# A nanobody against a bacterial DUF1330 domain-containing protein

The target: MSAYLIVEFTVKDPETYRERYAPIAGQTAKQHAGEVIAGNREFLHGDGSLTSGALVRFTDRETALRWYNSPEFQQLIDVRGVAMDARFSLLDGLPMRADDVRQPV

The starting nanobody, numbered sequentially along its chain: QVQLQESGGGLVQAGGSLRLSCAASGYDLSINGSGWYRQAPGKEREFVAAISAGGSTNYADSVKGRFTISRDNAKNTVYLQMNSLKPEDTAVYYCAAEDFWTNKYGYWGQGTQVTVSS

The predicted pose of the binder on its target:
């Protein structure tokens, strides 16, 4: 069952983001089969302090958490804090069809 | 540090062909989409072609059937094959790569000149 990472962020330091964070962080996500499947977020209502957003799909929750907690991603914490304000949250995917839900019972 | 370097531009007669290359360093072109834009003198930069991470392609109407975008992941390079060139194709051609997180073009090359003479 796929897992979905919601990434919300506002870039504070564009040079640090572009040169030191985004390509490396993106590479670590790709190495764990992360795929950005939605972006270009338009903010419609609520707390708009984080202006950008992306939806990243992983094979499952365990894979997404293995990436998030990986040494190669975690070592970017200080660079990320300089580059941007961010919020990461993780959602489980829902079954696409009823027969997918009932099979293993 | 991210660098995109275009090559393969030059002077060619109308009806001719050129192949542009864009080699990336510090950035893996396979993690998101990349593409080509061009800018003629006195005009705004315009879209030419794009290739997604999954390999799907898209072209401006003015180049469909004449230009082909491709990517070699092993060489970390994106190509633009330009056939049946016209004087109106004269421009500086820029390689661009999408930021993995925003899906917006965050990385650009310096450009390579293509001149199509009659």
């Amino acid at each position: 069952m796929s897992a979905y990472l919601i990434v919300e962020f506002t870039v504070k330091d564009p040079e640090t983001y572009r040169e030191r964070y985004a390509p490396i962080a993106g590479q670590t996500a790709k190495q764990h089969a992360g795929e950005v499947i939605a972006g270009n977020r338009e903010f419609l209502h609520g707390d708009g302090s984080l202006t950008s957003g992306a939806l990243v799909r992983f094979t499952d929750r365990e894979t997404a958490l293995r990436w998030y907690n990986s040494p190669e991603f975690q070592q970017l914490i200080d660079v990320r804090g300089v580059a941007m304000d961010a919020r990461f949250s993780l959602l489980d995917g829902l079954p696409m069809r009823a027969d997918d839900v009932r099979q293993p019972v | 540090q991210v660098q995109l370097q275009e090559s393969g531009g030059g002077l060619v007669q109308a009806g001719g062909s050129l192949r542009l290359s864009c080699a990336a360093s510090g950035y893996d072109l396979s993690i998101n989409g990349s593409g080509w834009y061009r800018q003629a003198p006195g005009k705004e930069r315009e879209f030419v072609a794009a290739i997604s991470a999954g390999g799907s392609t898209n072209y401006a109407d003015s180049v469909k059937g004449r230009f082909t975008i491709s990517r070699d992941n092993a060489k970390n390079t994106v190509y633009l094959q330009m056939n049946s060139l016209k004087p109106e194709d004269t421009a500086v051609y820029y390689c661009a790569a999408e930021d993995f997180w925003t899906n917006k073009y965050g990385y650009w090359g310096q450009g390579t000149q293509v001149t199509v003479s009659s």

Every structure and outcome here came from computation, and none was tested by experiment.

## 1. I31Q + D99F + T102D

Against the parent sequence, our best design so far, I31Q + D99F + T102D was predicted to leave a much poorer binder. In the parent, Ile31 of CDR1 lay against the target's Gly26 and Lys30. In CDR3, Asp99 hydrogen-bonded to the target's Tyr17, and Thr102 grazed Phe9 and Tyr17. Phenylalanine cannot make that bond, but the variant had no reliable placement, so we couldn't single out a swap.

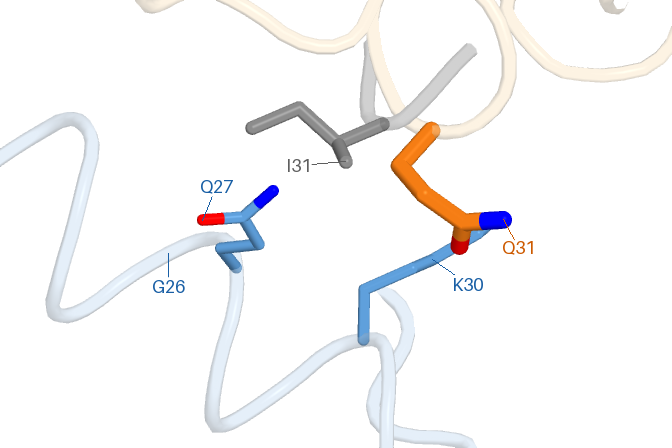
I31Q laid onto the parent's pose by target Gly26, Gln27 and Lys30, with the old side chain gray, the new orange and the target blue. These views use one predicted model apiece and draw its polar contacts as dashes; a bond that most other predictions lack is treated as absent in the text.

## 2. I31Q + W101Y + Y107Q

With I31Q + W101Y + Y107Q, we had a far weaker predicted hit than the parent. Trp101 in CDR3 had covered the target's Ala22, Ala25, Gly26, Ala29, Val56 and Trp67 while hydrogen-bonding to the Ala22 backbone. Tyr107 had bonded to the backbone of the target's Arg18. Shrinking both aromatics, along with making Ile31 polar, may have removed too much packing, though no dependable pose emerged.

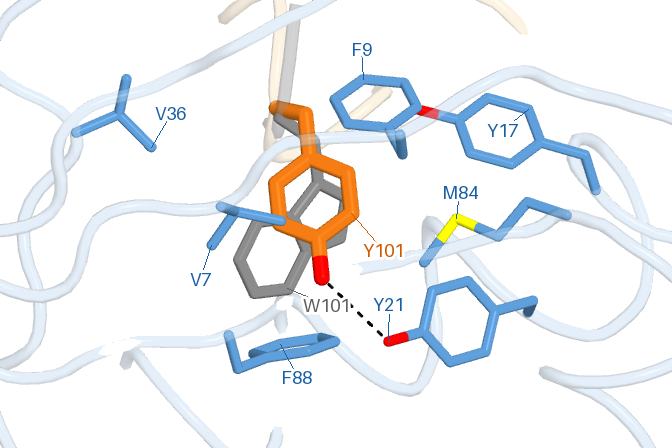
W101Y with target residues including Phe9, Tyr17 and Val36.

## 3. F100V + N103Y + G106W

F100V + N103Y + G106W was a large loss for modelled binding. All three swaps sat in CDR3. Phe100 had rested on the target's Gly26, Ala29 and Val36, while Asn103 and Gly106 only brushed Val36 and Arg18, respectively. Valine has less reach, and two new rings might have crowded the loop, but the complex was too uncertain to tell.

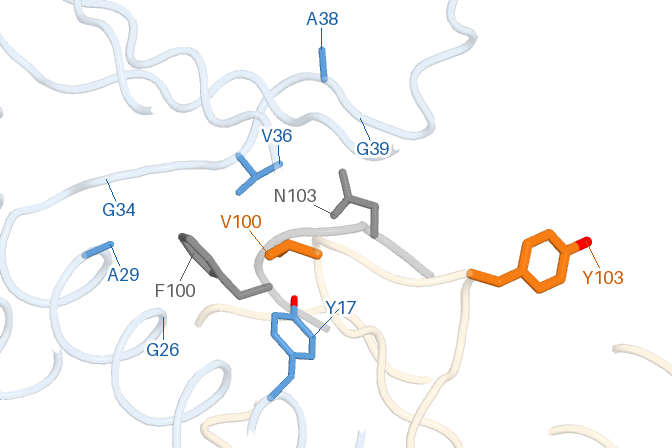
F100V + N103Y laid onto the parent's pose near target Gly26, Ala29 and Val36.

## 4. D99S + Y107F

Relative to the parent, D99S + Y107F seemed in the prediction to strongly disfavor complex formation. Think about the two hydrogen bonds involved. Serine is shorter than Asp99 and might not reach the target's Tyr17, and phenylalanine lacks the hydroxyl that Tyr107 probably offered the Arg18 backbone. With no trustworthy pose, that remained an inference.

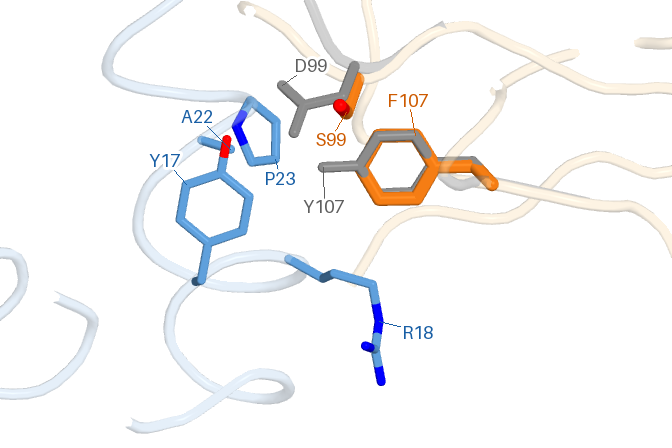
D99S + Y107F laid onto the parent's pose near target Tyr17 and Arg18.

## 5. G26L + N103Q

Under G26L + N103Q, the computed interaction was strongly favored, and this became the parent sequence. Leu26 in CDR1 only grazed the target's Pro23, as glycine had. Gln103, one carbon longer than asparagine, now settled against the target's Val36. Elsewhere, the binder's Lys104 gained a hydrogen bond to Asn40, its Gln1 met Glu19, and its Ile31 traded Gly26 for Gln27. The extra reach plausibly helped, although the swaps weren't tested separately.

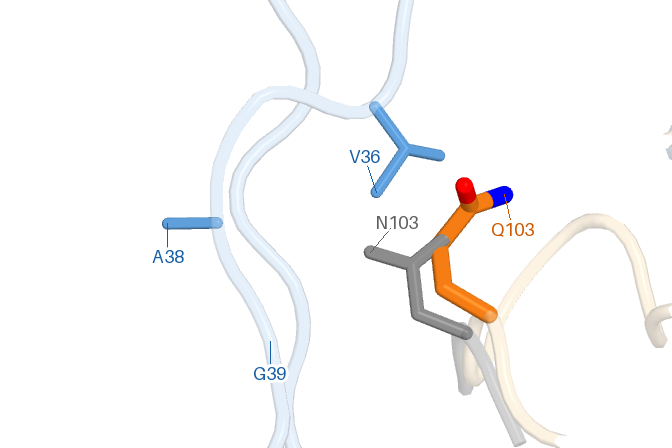
N103Q with target Val36, Ala38 and Gly39.

## 6. L26E + Y27L + F100L

For L26E + Y27L + F100L, binding was expected to rise, so we carried all three forward. Glu26 still skimmed the target's Pro23, Leu27 took over the tyrosine's packing there, and Leu100 kept only Val36. The binder's Trp101 lost Ala29 and Trp67. But look at CDR1: Ile31 returned to the target's Gly26, Asp28 formed a salt bridge with Lys30, and Ser30 hydrogen-bonded to that same lysine. Perhaps the smaller side chains let this loop sit closer.

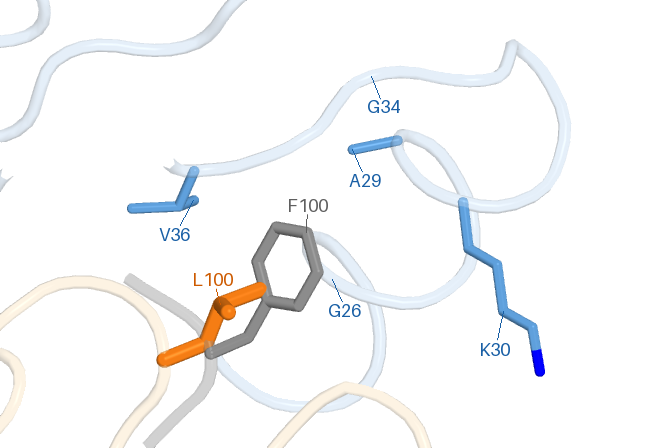
F100L with target Gly26, Ala29, Lys30 and Val36.

## 7. E26L + G54R + N58K

E26L + G54R + N58K was predicted to leave the binder about unchanged, and we kept the parent. In CDR2, Arg54 made a salt bridge to the target's Glu35, where glycine had made no lasting contact. It also came near the target's Arg57, so repulsion may have offset the attraction. Position 58 stayed off the interface, and position 26 stayed at its fringe.

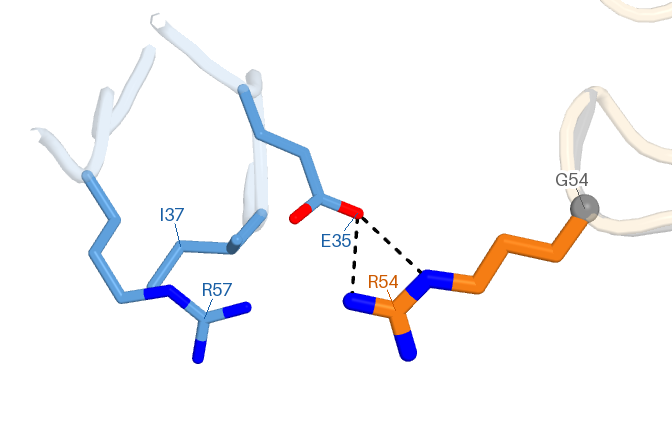
G54R with target Glu35, Ile37 and Arg57.

## 8. E26G + W101F + Q103R

The binder with E26G + W101F + Q103R was a much weaker predicted hit. Phe101 retained the target's Phe9, Ala22, Ala25 and Val36 and exchanged Gly26 for Ala54. Lacking tryptophan's ring NH, however, it lost the hydrogen bond to Ala22. Arg103 touched the target's Gly39 as glutamine had, and position 26 remained marginal, but the binder's Thr102 lost a backbone bond to Asn40. Those two missing bonds offered a likely explanation.

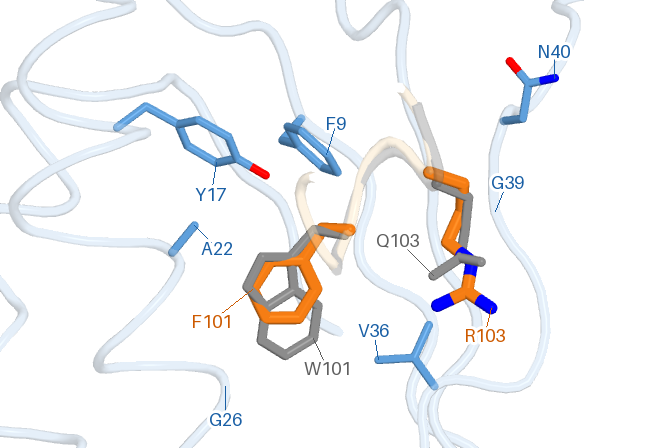
W101F + Q103R with target residues including Phe9, Ala22, Val36 and Asn40.

## 9. D28E + D99V + W101Y

D28E + D99V + W101Y was a heavy loss for predicted binding, with no credible pose. Asp28 had engaged the target's Gln27 and Lys30, and glutamate kept the charge on a longer arm. Valine couldn't replace Asp99's bond to Tyr17, and tyrosine differs from Trp101 in both shape and donor position. Three anchors changed together, and any could have mattered.

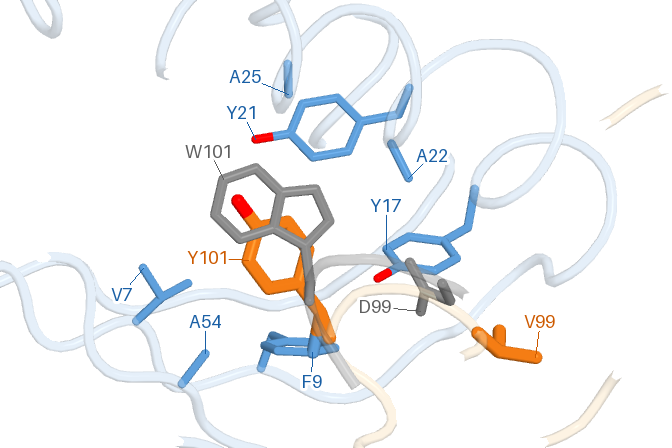
D99V + W101Y with target residues including Phe9, Tyr17 and Ala22.

## 10. E26L + G54R + G106L

E26L + G54R + G106L seemed to favor the modelled complex, and it became the parent sequence. Leu26 and Arg54 behaved as in round 7. Leu106 packed against the target's Tyr17, where glycine had merely brushed Arg18. The binder's Gln103 gained a backbone partner in Asn40 as Thr102 lost it, and Val2 stopped packing against Glu19. The comparison with round 7 suggested a benefit from leucine on that aromatic ring, though leaving out Lys58 could also have contributed.

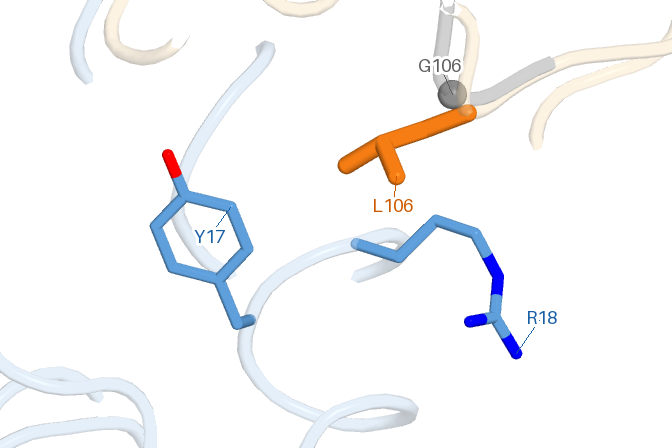
G106L with target Tyr17 and Arg18.

## 11. S30W + D99Y

Under S30W + D99Y, the predicted interaction was strongly disfavored. Ser30 had hydrogen-bonded to the target's Lys30, and Asp99 to its Tyr17. Both compact polar groups gave way to bulky rings, which may not have fitted. The variant couldn't be placed with confidence.

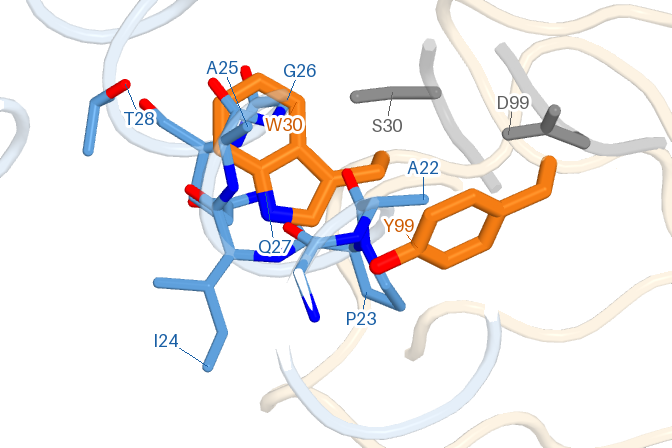
S30W + D99Y laid onto the parent's pose near target Ala22, Pro23, Gly26 and Gln27.

## 12. D99F + Q103T + Y107W

For D99F + Q103T + Y107W, binding was expected to fall sharply. These CDR3 residues had hydrogen-bonded to the target's Tyr17, the Asn40 backbone and the Arg18 backbone, respectively. Phenylalanine has no polar group, threonine is short, and tryptophan puts its donor elsewhere. Disrupting those bonds could explain why no convincing pose appeared.

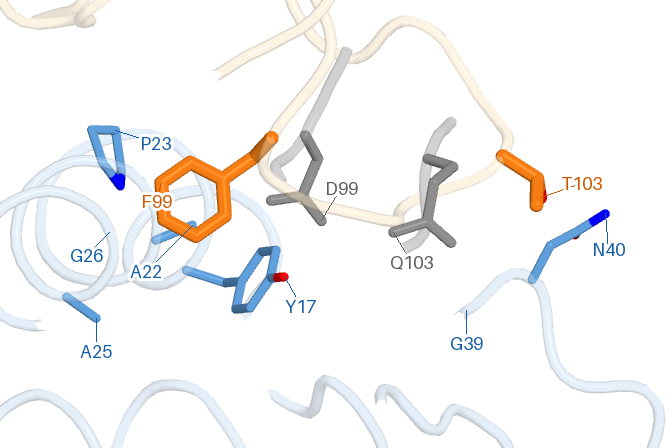
D99F + Q103T laid onto the parent's pose near target Tyr17, Gly39 and Asn40.

## 13. L27V + D28F + S30A

Against the parent, L27V + D28F + S30A was predicted to leave a far poorer binder. Val27 slipped off the target's Pro23 and just grazed Gln27. Phe28 and Ala30 held no stable contacts, so CDR1's polar links to the target's Gln27 and Lys30 vanished. Nonpolar side chains presumably suited this patch badly, and new packing between the binder's Tyr107 and Pro23 didn't compensate.

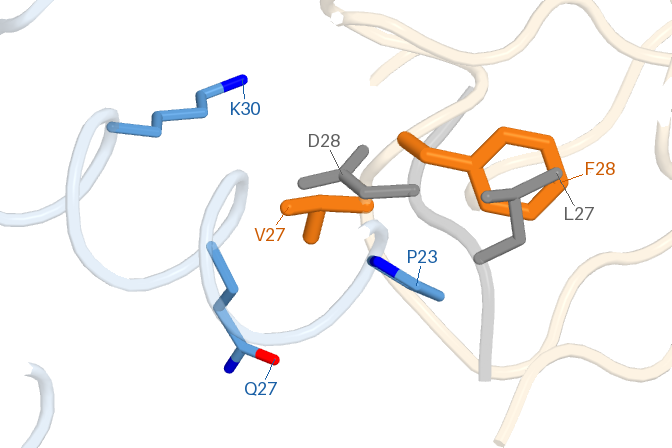
L27V + D28F with target Pro23, Gln27 and Lys30.

## 14. L27Y + G33A + E98K

L27Y + G33A + E98K gave a weaker predicted hit than the parent. Tyr27 still lay on the target's Pro23, and positions 33 and 98 made no consistent target contact before or after. Yet CDR3's contacts shifted: Trp101 gained the target's Tyr17 and Ala29, Thr102 gained Tyr17, and Gln103 lost Gly39 and Asn40. The effect may have been indirect, through loop shape.

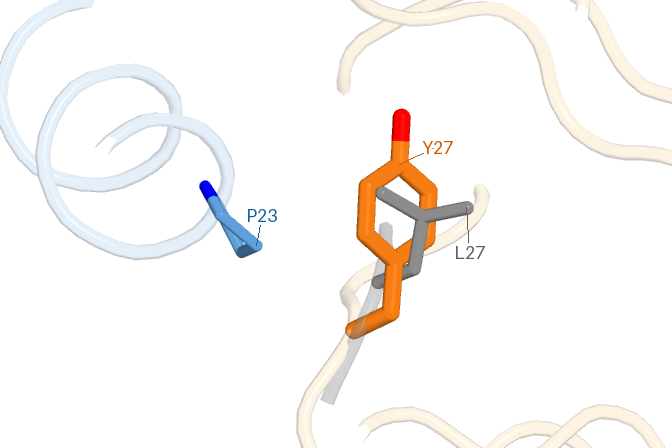
L27Y with target Pro23.

## 15. L26G + L27Y + R54G

L26G + L27Y + R54G was a large loss for computed binding. All three swaps restored starting residues. The contacts of positions 26 and 27 with the target's Pro23 looked unchanged, while Gly54 gave up both the Glu35 salt bridge and the nearby Arg57 repulsion. Since adding Arg54 in round 7 had brought no net gain, the contacts didn't fully explain this drop.

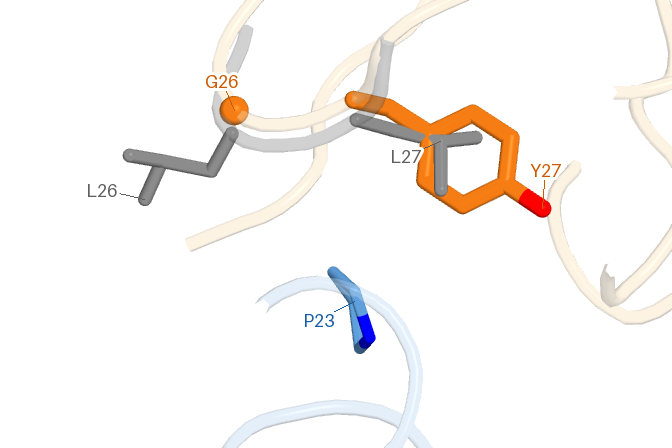
L26G + L27Y with target Pro23.

## 16. L100W + L106Q

Relative to the parent, L100W + L106Q seemed to strongly disfavor the predicted complex. Trp100 spread beyond the target's Val36 onto Gly26, Ala29, Gly34 and Val56, and Trp101 regained Trp67. But the binder's Asp28 lost Gln27 and Lys30, possibly displaced by the larger ring, and polar Gln106 left Tyr17 to skim Arg18. Broader packing apparently couldn't pay for those losses.

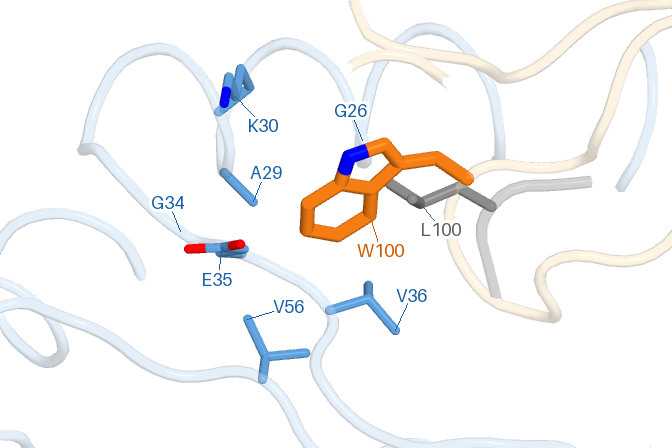
L100W with target Gly26, Ala29, Gly34, Val36 and Val56.

## What this target wants

The best design came from round 10 and carried G26L + Y27L + G54R + F100L + N103Q + G106L. It had a confidently modelled interface and was predicted to bind far better than the start.

Its sequence: QVQLQESGGGLVQAGGSLRLSCAASLLDLSINGSGWYRQAPGKEREFVAAISARGSTNYADSVKGRFTISRDNAKNTVYLQMNSLKPEDTAVYYCAAEDLWTQKYLYWGQGTQVTVSS

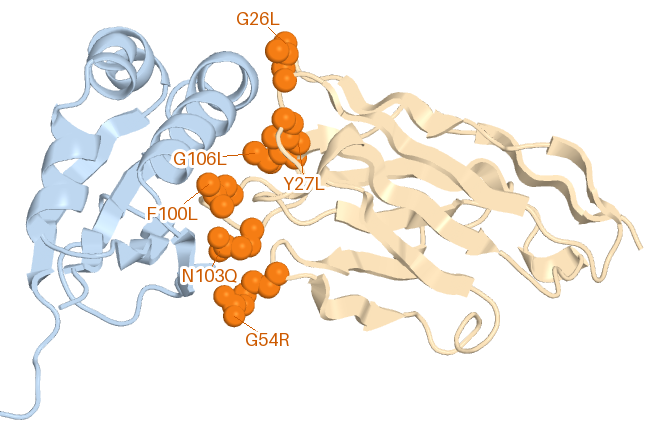
The final complex, target pale blue and binder pale orange, with side chains that differ from the start as orange spheres.

So what did the predictions favor? Remember that swaps always came in groups, so each preference is an inference.

In CDR3, they favored Trp101, a broad ring on the target's nonpolar patch around Phe9, Ala25 and Val36, with a donor for the Ala22 backbone. Around it, they favored Asp99 bonding to the target's Tyr17, Gln103 and Tyr107 bonding to the Asn40 and Arg18 backbones, and leucines at 100 and 106 against Val36 and Tyr17.

In CDR1, they favored Leu27 on the target's Pro23, Ile31 against Gly26, and small polar Asp28 and Ser30 facing Lys30. The cases for the binder's Leu26 and Arg54 were less clear.

The predictions argued against replacing Asp99, Trp101 or Tyr107, since every variant that did so fared far worse. They also argued against stripping CDR1's polar groups, or adding bulk at the expense of its hold on the target's Lys30.